The binder covers a largely hydrophobic strand near the N-terminus of its target, a GIY-YIG domain-containing protein, along with parts of the nearby loops. It is a 92-residue minibinder whose fourth strand pairs with the target strand through backbone hydrogen bonds, while its second helix lies alongside.

Target sequence: MHCSFEIIFMYTLYILRCKDNSLYTGIAKDLEKRLEMHRAGTGSKYVRAKSPFAVVYTETCKDRSSASKRESAVKKLSKIEKETLIK

Starting binder: SAFQRYLYRQIRRVTVDPSGRRVTIELVVDGRPYIVDLTLDRRGRIVKVVVAMLPLPGVSEEEALRSARRIAEALAALYQRQAARIRRLAQQ

Here is the predicted structure of the unmutated complex.
């Protein structure tokens, strides 16, 4: 009779294409806020060094755990495999 | 209730897993996507509700959590009354 109840935040997996044509994979709870950090140079060293960038892929994940697993899987892909995912 | 009828109209997709005991309801309320995940026991009773939401700018975490809880509770109540109707959406 007693039902458990949980509220969680979705996460977004994203891929950026940087100016040198390299790809950066990340996850974020608030994608727009994370992109603002990247644009301002406060996100990651990789993206800062290779700005400007474009968002070329997004995928919504139900929770942080699934997003983290998905991020790990995507990071292991070759660049050609990532380009196929992007389409 | 009127709120339950409203929420029914906001459902975008229903997925039922192969066991038949995990029901996932995707909906959009006031432009905000939600996923409500229901876990059922072998008798079809709801034993777990998980609601997933995206954060939105300008909405406090407390307000967002209250809204998500209200939506999830109403959907769970609607499911208890009209499970077959909701499950049929998964066949579309």
């Amino acid at each position: 009779m007693h039902c458990s109840f949980e509220i969680i935040f979705m996460y977004t997996l994203y891929i950026l294409r940087c100016k040198d044509n390299s790809l950066y994979t990340g996850i974020a709870k608030d994608l727009e806020k994370r992109l603002e950090m990247h644009r301002a140079g406060t996100g990651s060293k990789y993206v800062r060094a290779k700005s400007p960038f474009a968002v070329v892929y997004t995928e919504t994940c139900k929770d942080r755990s699934s997003a983290s697993k998905r991020e790990s899987a995507v990071k292991k892909l070759s660049k050609i495999e990532k380009e196929t995912l992007i389409k | 209730s009127a709120f339950q009828r409203y929420l029914y109209r906001q459902i975008r997709r229903v997925t039922v897993d192969p066991s038949g005991r995990r029901v996932t309801i995707e909906l959009v309320v006031d432009g905000r996507p939600y996923i409500v995940d229901l876990t059922l026991d072998r008798r079809g009773r709801i034993v777990k509700v998980v609601v997933a939401m995206l954060p939105l700018p300008g909405v406090s975490e407390e307000e967002a959590l209250r809204s998500a809880r209200r939506i999830a509770e109403a959907l769970a109540a609607l499911y208890q009354r009209q499970a077959a109707r909701i499950r049929r959406l998964a066949q579309q």

All structures and binding effects here are inferred by computation, not observed in experiments. Each step makes one swap in the baseline, the best design so far, and only an improvement is carried forward.

The binder's R69, on helix 2, rests against target F5. What does R69K do?

Prediction: Binding is about the same. Lysine keeps the positive charge but gives up F5 and only grazes target I7, while binder R45 picks up target M1.

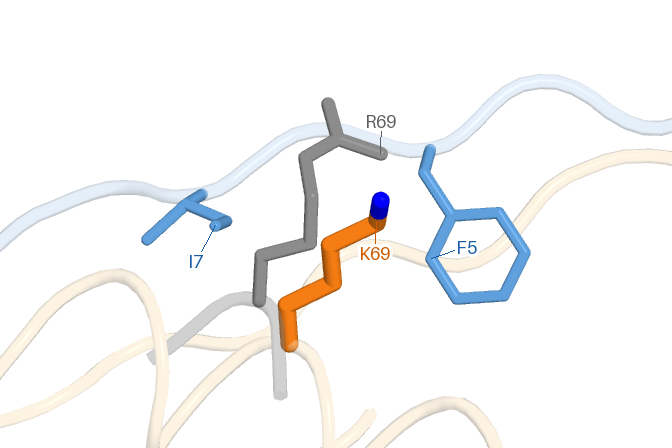
R69K beside target F5 and I7, with the old side chain in gray, the new one in orange and target residues in blue. In every panel, a dashed line is a polar contact in that particular model; some don't hold up in repeat predictions, and the text doesn't count them.

On the same helix, what if E61Q removes a negative charge?

Prediction: The effect is neutral. The glutamate only brushes target F9, and glutamine finds no lasting partner, so there seems little to lose.

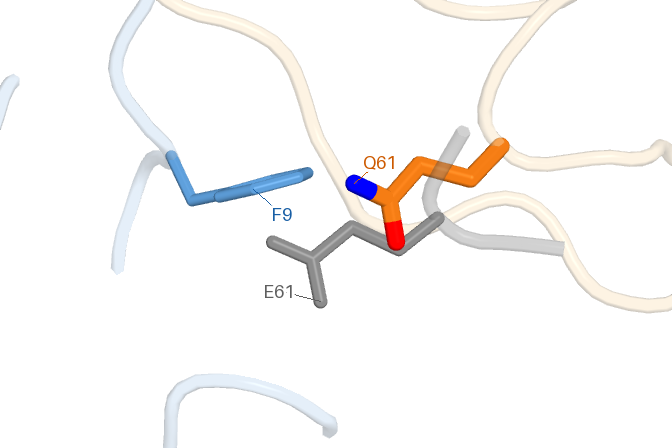
E61Q near target F9.

How does I46V, which shortens a binder loop side chain, fare?

Prediction: The design is about as likely to bind, by the model. Isoleucine skims target C3, and valine touches target H2 and C3 just as lightly.

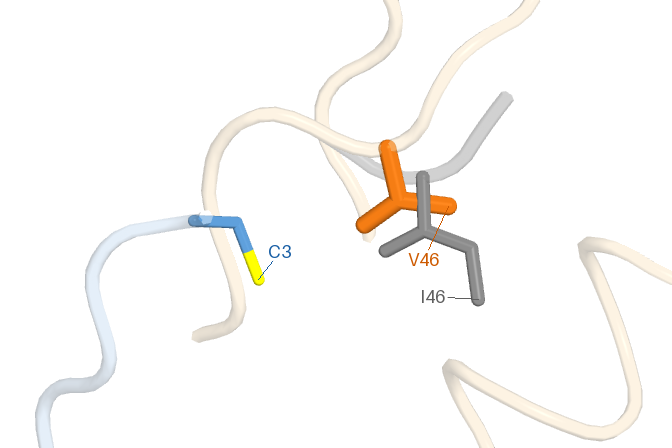
I46V near target C3.

The binder's A52, on strand 4, lies against target I8 and M10. What follows from A52D?

Prediction: The swap is predicted to impair binding. The model no longer places the binder reliably. A likely reason is that a carboxylate between two hydrophobic side chains must shed water with little compensation.

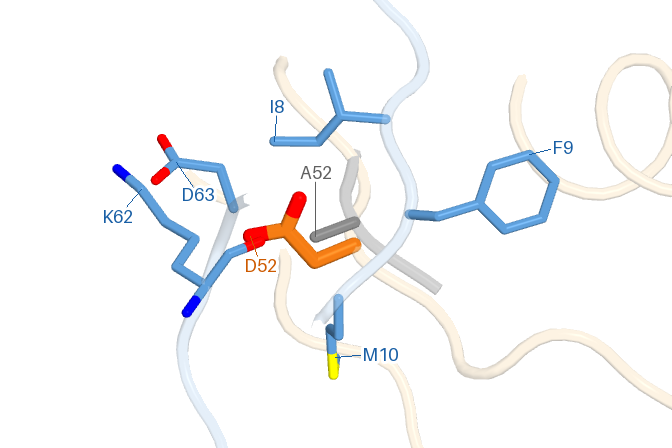
A52D laid onto the baseline's pose, with target I8, F9, M10, K62 and D63.

Two positions earlier on that strand, what does V50K do?

Prediction: The predicted effect is negative. Valine sits against target I8, whereas the lysine variant has no dependable docked position. Losing a branched, strand-favoring side chain may cost both packing and strand stability.

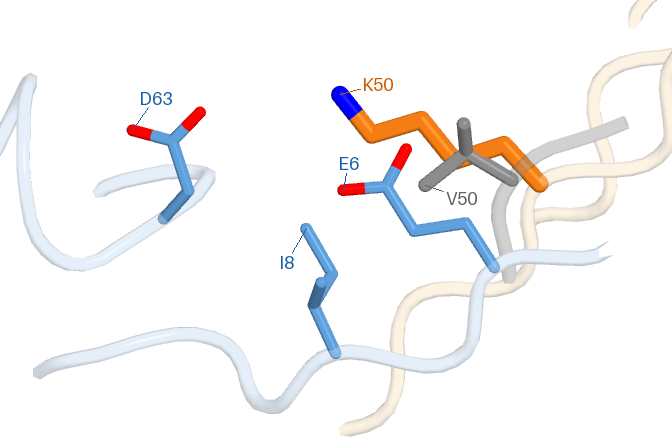
V50K with target E6, I8 and D63.

Back in the binder's loop, does moving the side chain's branch point with I46L matter?

Prediction: Modelled binding holds level. Leucine meets target C3 more fully than isoleucine. Binder K48 also gains a salt bridge to target E6, and binder E61 and A76 reach target F9 and F5, respectively. Extra contacts need not make a better design.

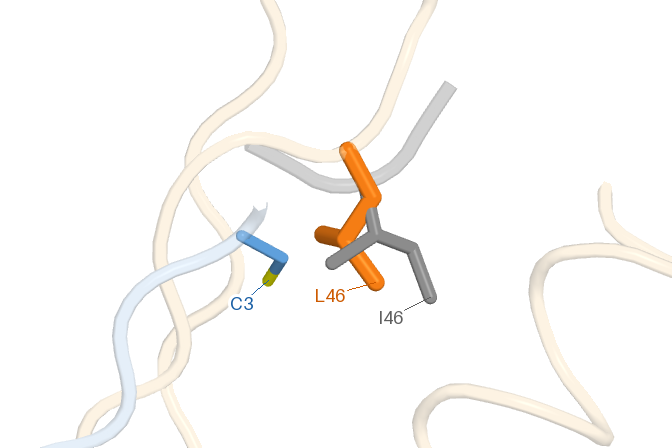
I46L beside target C3.

What about a polar residue there, with I46T?

Prediction: No real change in binding is expected. Threonine grazes target C3 as isoleucine does, which suggests that this position contributes little to the interface.

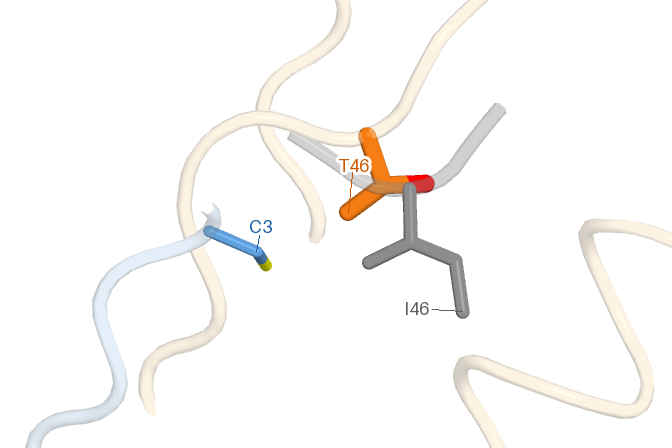
I46T beside target C3.

What happens when V47T puts a hydroxyl on strand 4?

Prediction: The computed effect is neutral. The hydrogen bonding to target S4 runs through the backbone, and threonine, shaped much like valine, preserves it. Binder E61 also settles against target F9.

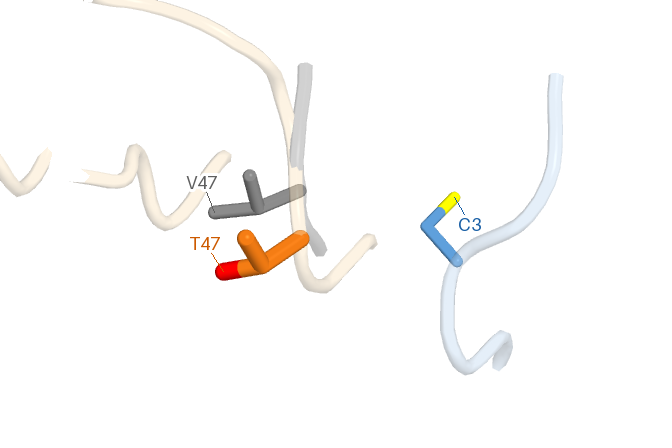
V47T near target C3.

How does threonine fare farther along the strand, in A52T?

Prediction: This design is less likely to bind, by the model. Alanine's fit against target I8 and M10 gives way to an uncertain pose. Threonine is uncharged, so polarity alone may be unwelcome here, though its branching could also interfere.

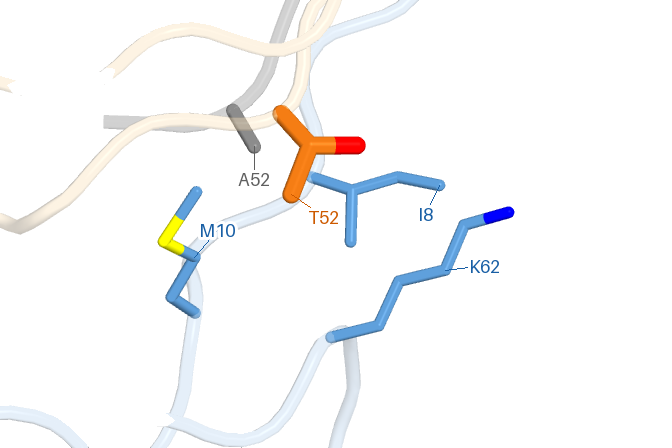
A52T with target I8, M10 and K62.

What if R69I trades a charge on helix 2 for a hydrophobic side chain?

Prediction: Expected binding hardly moves. Isoleucine keeps arginine's contact with target F5 and adds target I7, and binder V50 meets target E6. The contacts do not explain why this brings no gain.

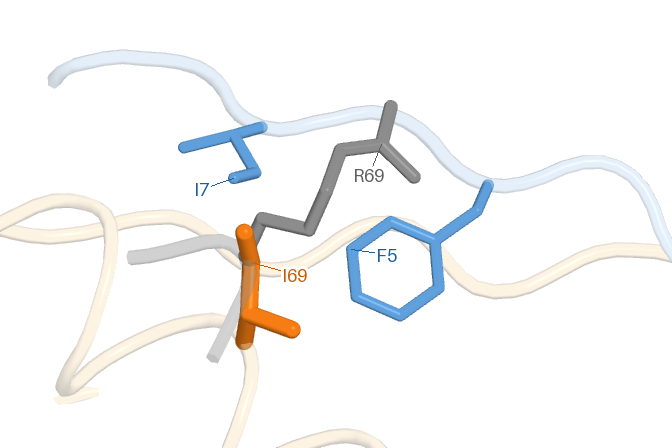
R69I with target F5 and I7.

Does an aromatic ring, through R69F, behave differently?

Prediction: The effect is again neutral. Phenylalanine lies on target F5 as arginine does, and pairing two rings offers no apparent advantage.

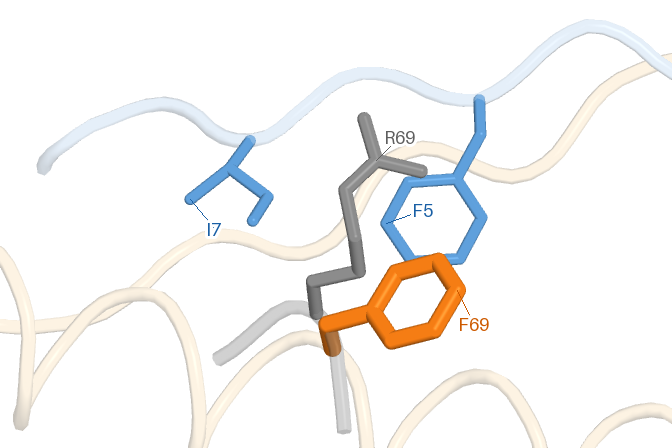
R69F with target F5 and I7.

On strand 3, binder I35 touches target M10. What does I35M do?

Prediction: Binding stays near the baseline in the model. The flexible methionine trades M10 for target K62, while binder E61 and L65 meet target F9. These changes may offset one another.

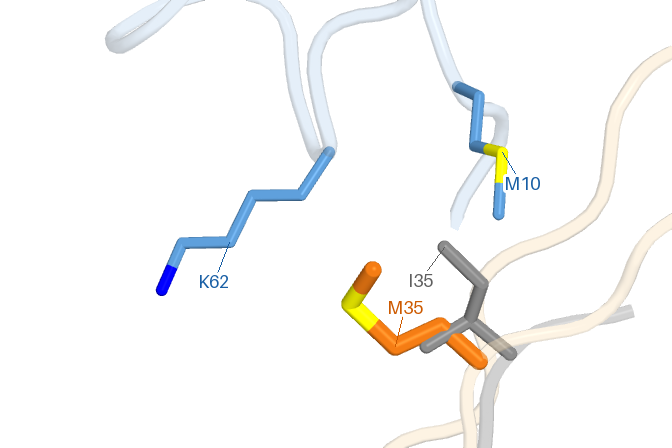
I35M with target M10 and K62.

What comes of placing a charge in the paired strand with V49E?

Prediction: The design is about equally likely to bind. Glutamate retains valine's backbone bonds to target S4 and E6 and still leans on target F5, presumably through its methylene groups. Binder V51 loses target I7, while binder E61 gains target F9.

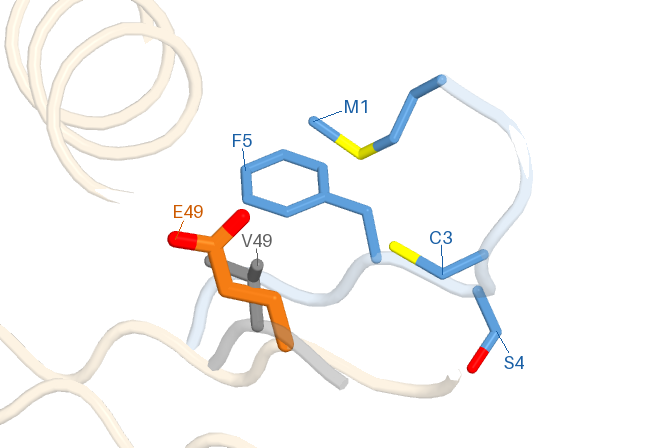
V49E with target M1, C3, S4 and F5.

How does the interface respond to the much larger side chain of A52W?

Prediction: The modelled effect is neutral. Tryptophan covers target I8 and M10, like alanine, and extends to target K62. That lysine loses both its salt bridge to binder D37 and its unfavorable closeness to binder R22. Binder V51 leaves target I7, while binder E61 and L65 gain target F9. Size alone therefore seems not to explain the aspartate and threonine results.

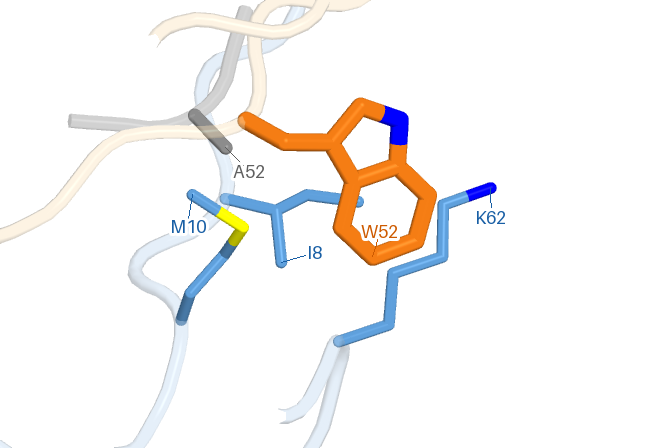
A52W with target I8, M10 and K62.

Next along strand 4, binder M53 faces target F9. What does M53V do?

Prediction: The swap is predicted to improve binding, and it joins the baseline. Valine keeps the F9 contact and the backbone bonds to target I8 and M10. Binder E61 and A64 now press on F9, and E61 forms a salt bridge with target K29. The compact, strand-favoring valine may steady the pairing and let helix 2 approach.

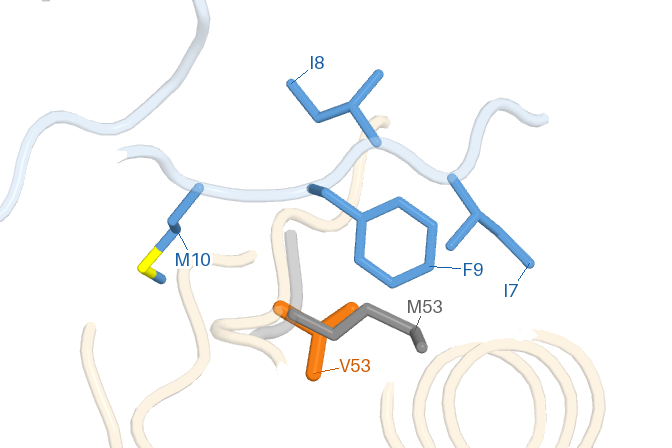
M53V with target I7, I8, F9 and M10.

With V53 in place, what does R69L do on helix 2?

Prediction: Computed binding is essentially unchanged. In this baseline arginine already contacts target F5 and I7, and leucine does likewise. Binder I46 also meets target C3, to no evident benefit.

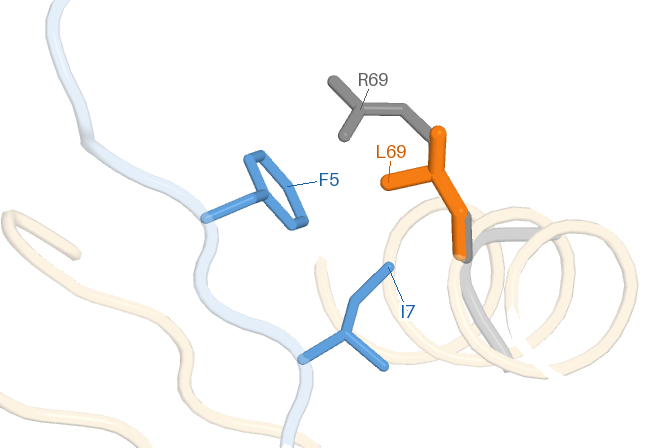
R69L with target F5 and I7.

Binder L54, on strand 4, rests on target M10. How does L54F fare?

Prediction: The predicted effect is negative. Phenylalanine still meets M10, but binder R69 loses target I7. The bulkier, rigid ring may shift the binder, though the contacts leave the cause unclear.

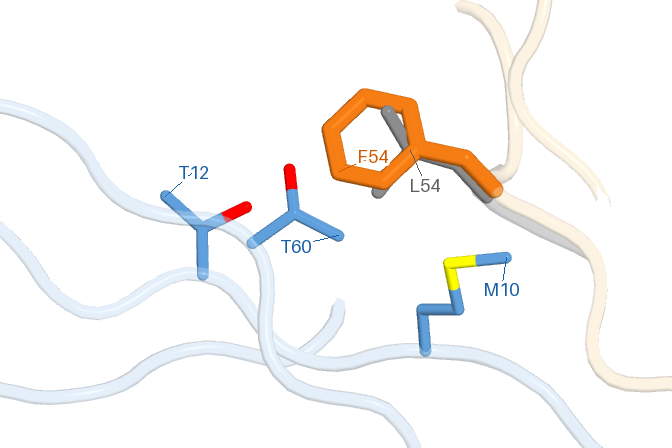
L54F with target M10, T12 and T60.

In the loop just beyond, binder P55 touches target F9 and K29. What does P55L do?

Prediction: The design is far more likely to bind, by the model, and becomes the baseline. Leucine keeps both contacts and reaches target D30, although binder A64 leaves F9. It may cover this patch more fully, and removing proline's ring may let the backbone adjust.

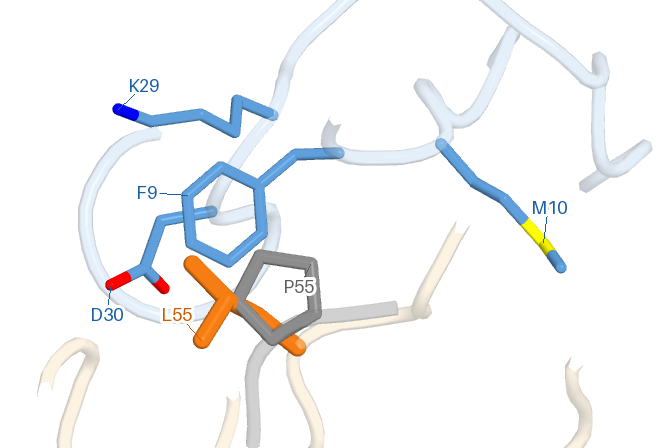
P55L with target F9, M10, K29 and D30.

What does K48R, exchanging one positive residue for another on strand 4, do?

Prediction: The expected effect is neutral, so lysine stays. Lysine only brushes target C3 and S4, whereas arginine forms a salt bridge with target E6. Surface salt bridges compete with water, which may explain the lack of gain.

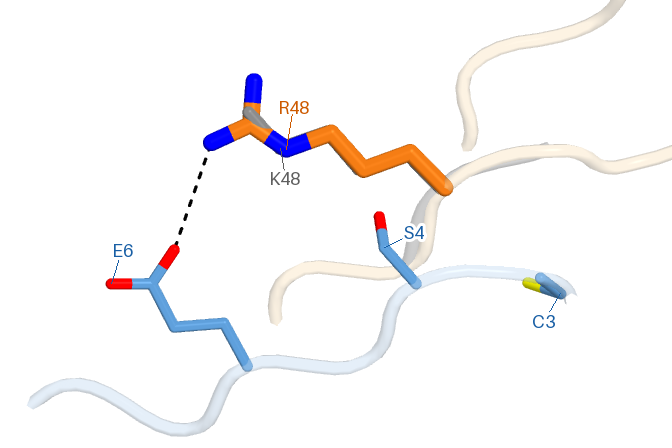
K48R with target C3, S4 and E6.

The best design overall carries M53V and P55L and is predicted to bind far better than the start.

Final binder: SAFQRYLYRQIRRVTVDPSGRRVTIELVVDGRPYIVDLTLDRRGRIVKVVVAVLLLPGVSEEEALRSARRIAEALAALYQRQAARIRRLAQQ

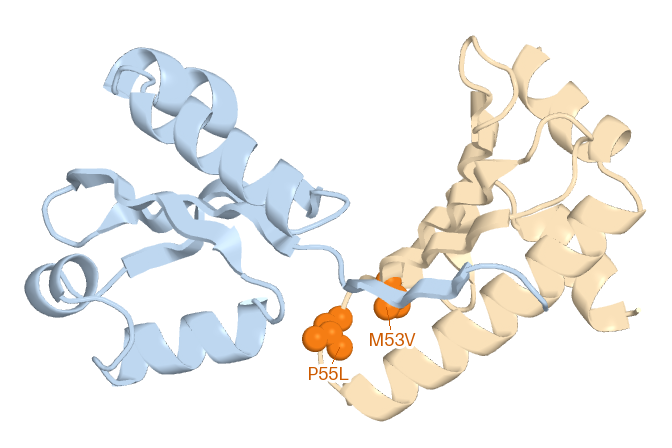
The final complex, with the target in pale blue, the binder in pale orange and the M53V and P55L side chains as orange spheres.

For this target, the predictions favor a paired strand, with binder V47, V49, V51 and V53 making backbone hydrogen bonds to target S4, E6, I8 and M10. Hydrophobic side chains flank the pairing. Binder V50, A52 and L54 cover target I8 and M10, while helix 2 covers target F5, I7 and F9. The gains lie around target F9 and K29, where the model prefers a compact, branched valine at binder position 53 and leucine over proline at 55.

The predictions argue against lysine at binder position 50, polar aspartate or threonine at 52, and phenylalanine at 54. Position 52 accepts either alanine or tryptophan, so it appears to need nonpolar character more than a particular size. Binder positions 35, 46 to 49, 61 and 69 tolerate the swaps tried, but added contacts there bring no clear predicted gain.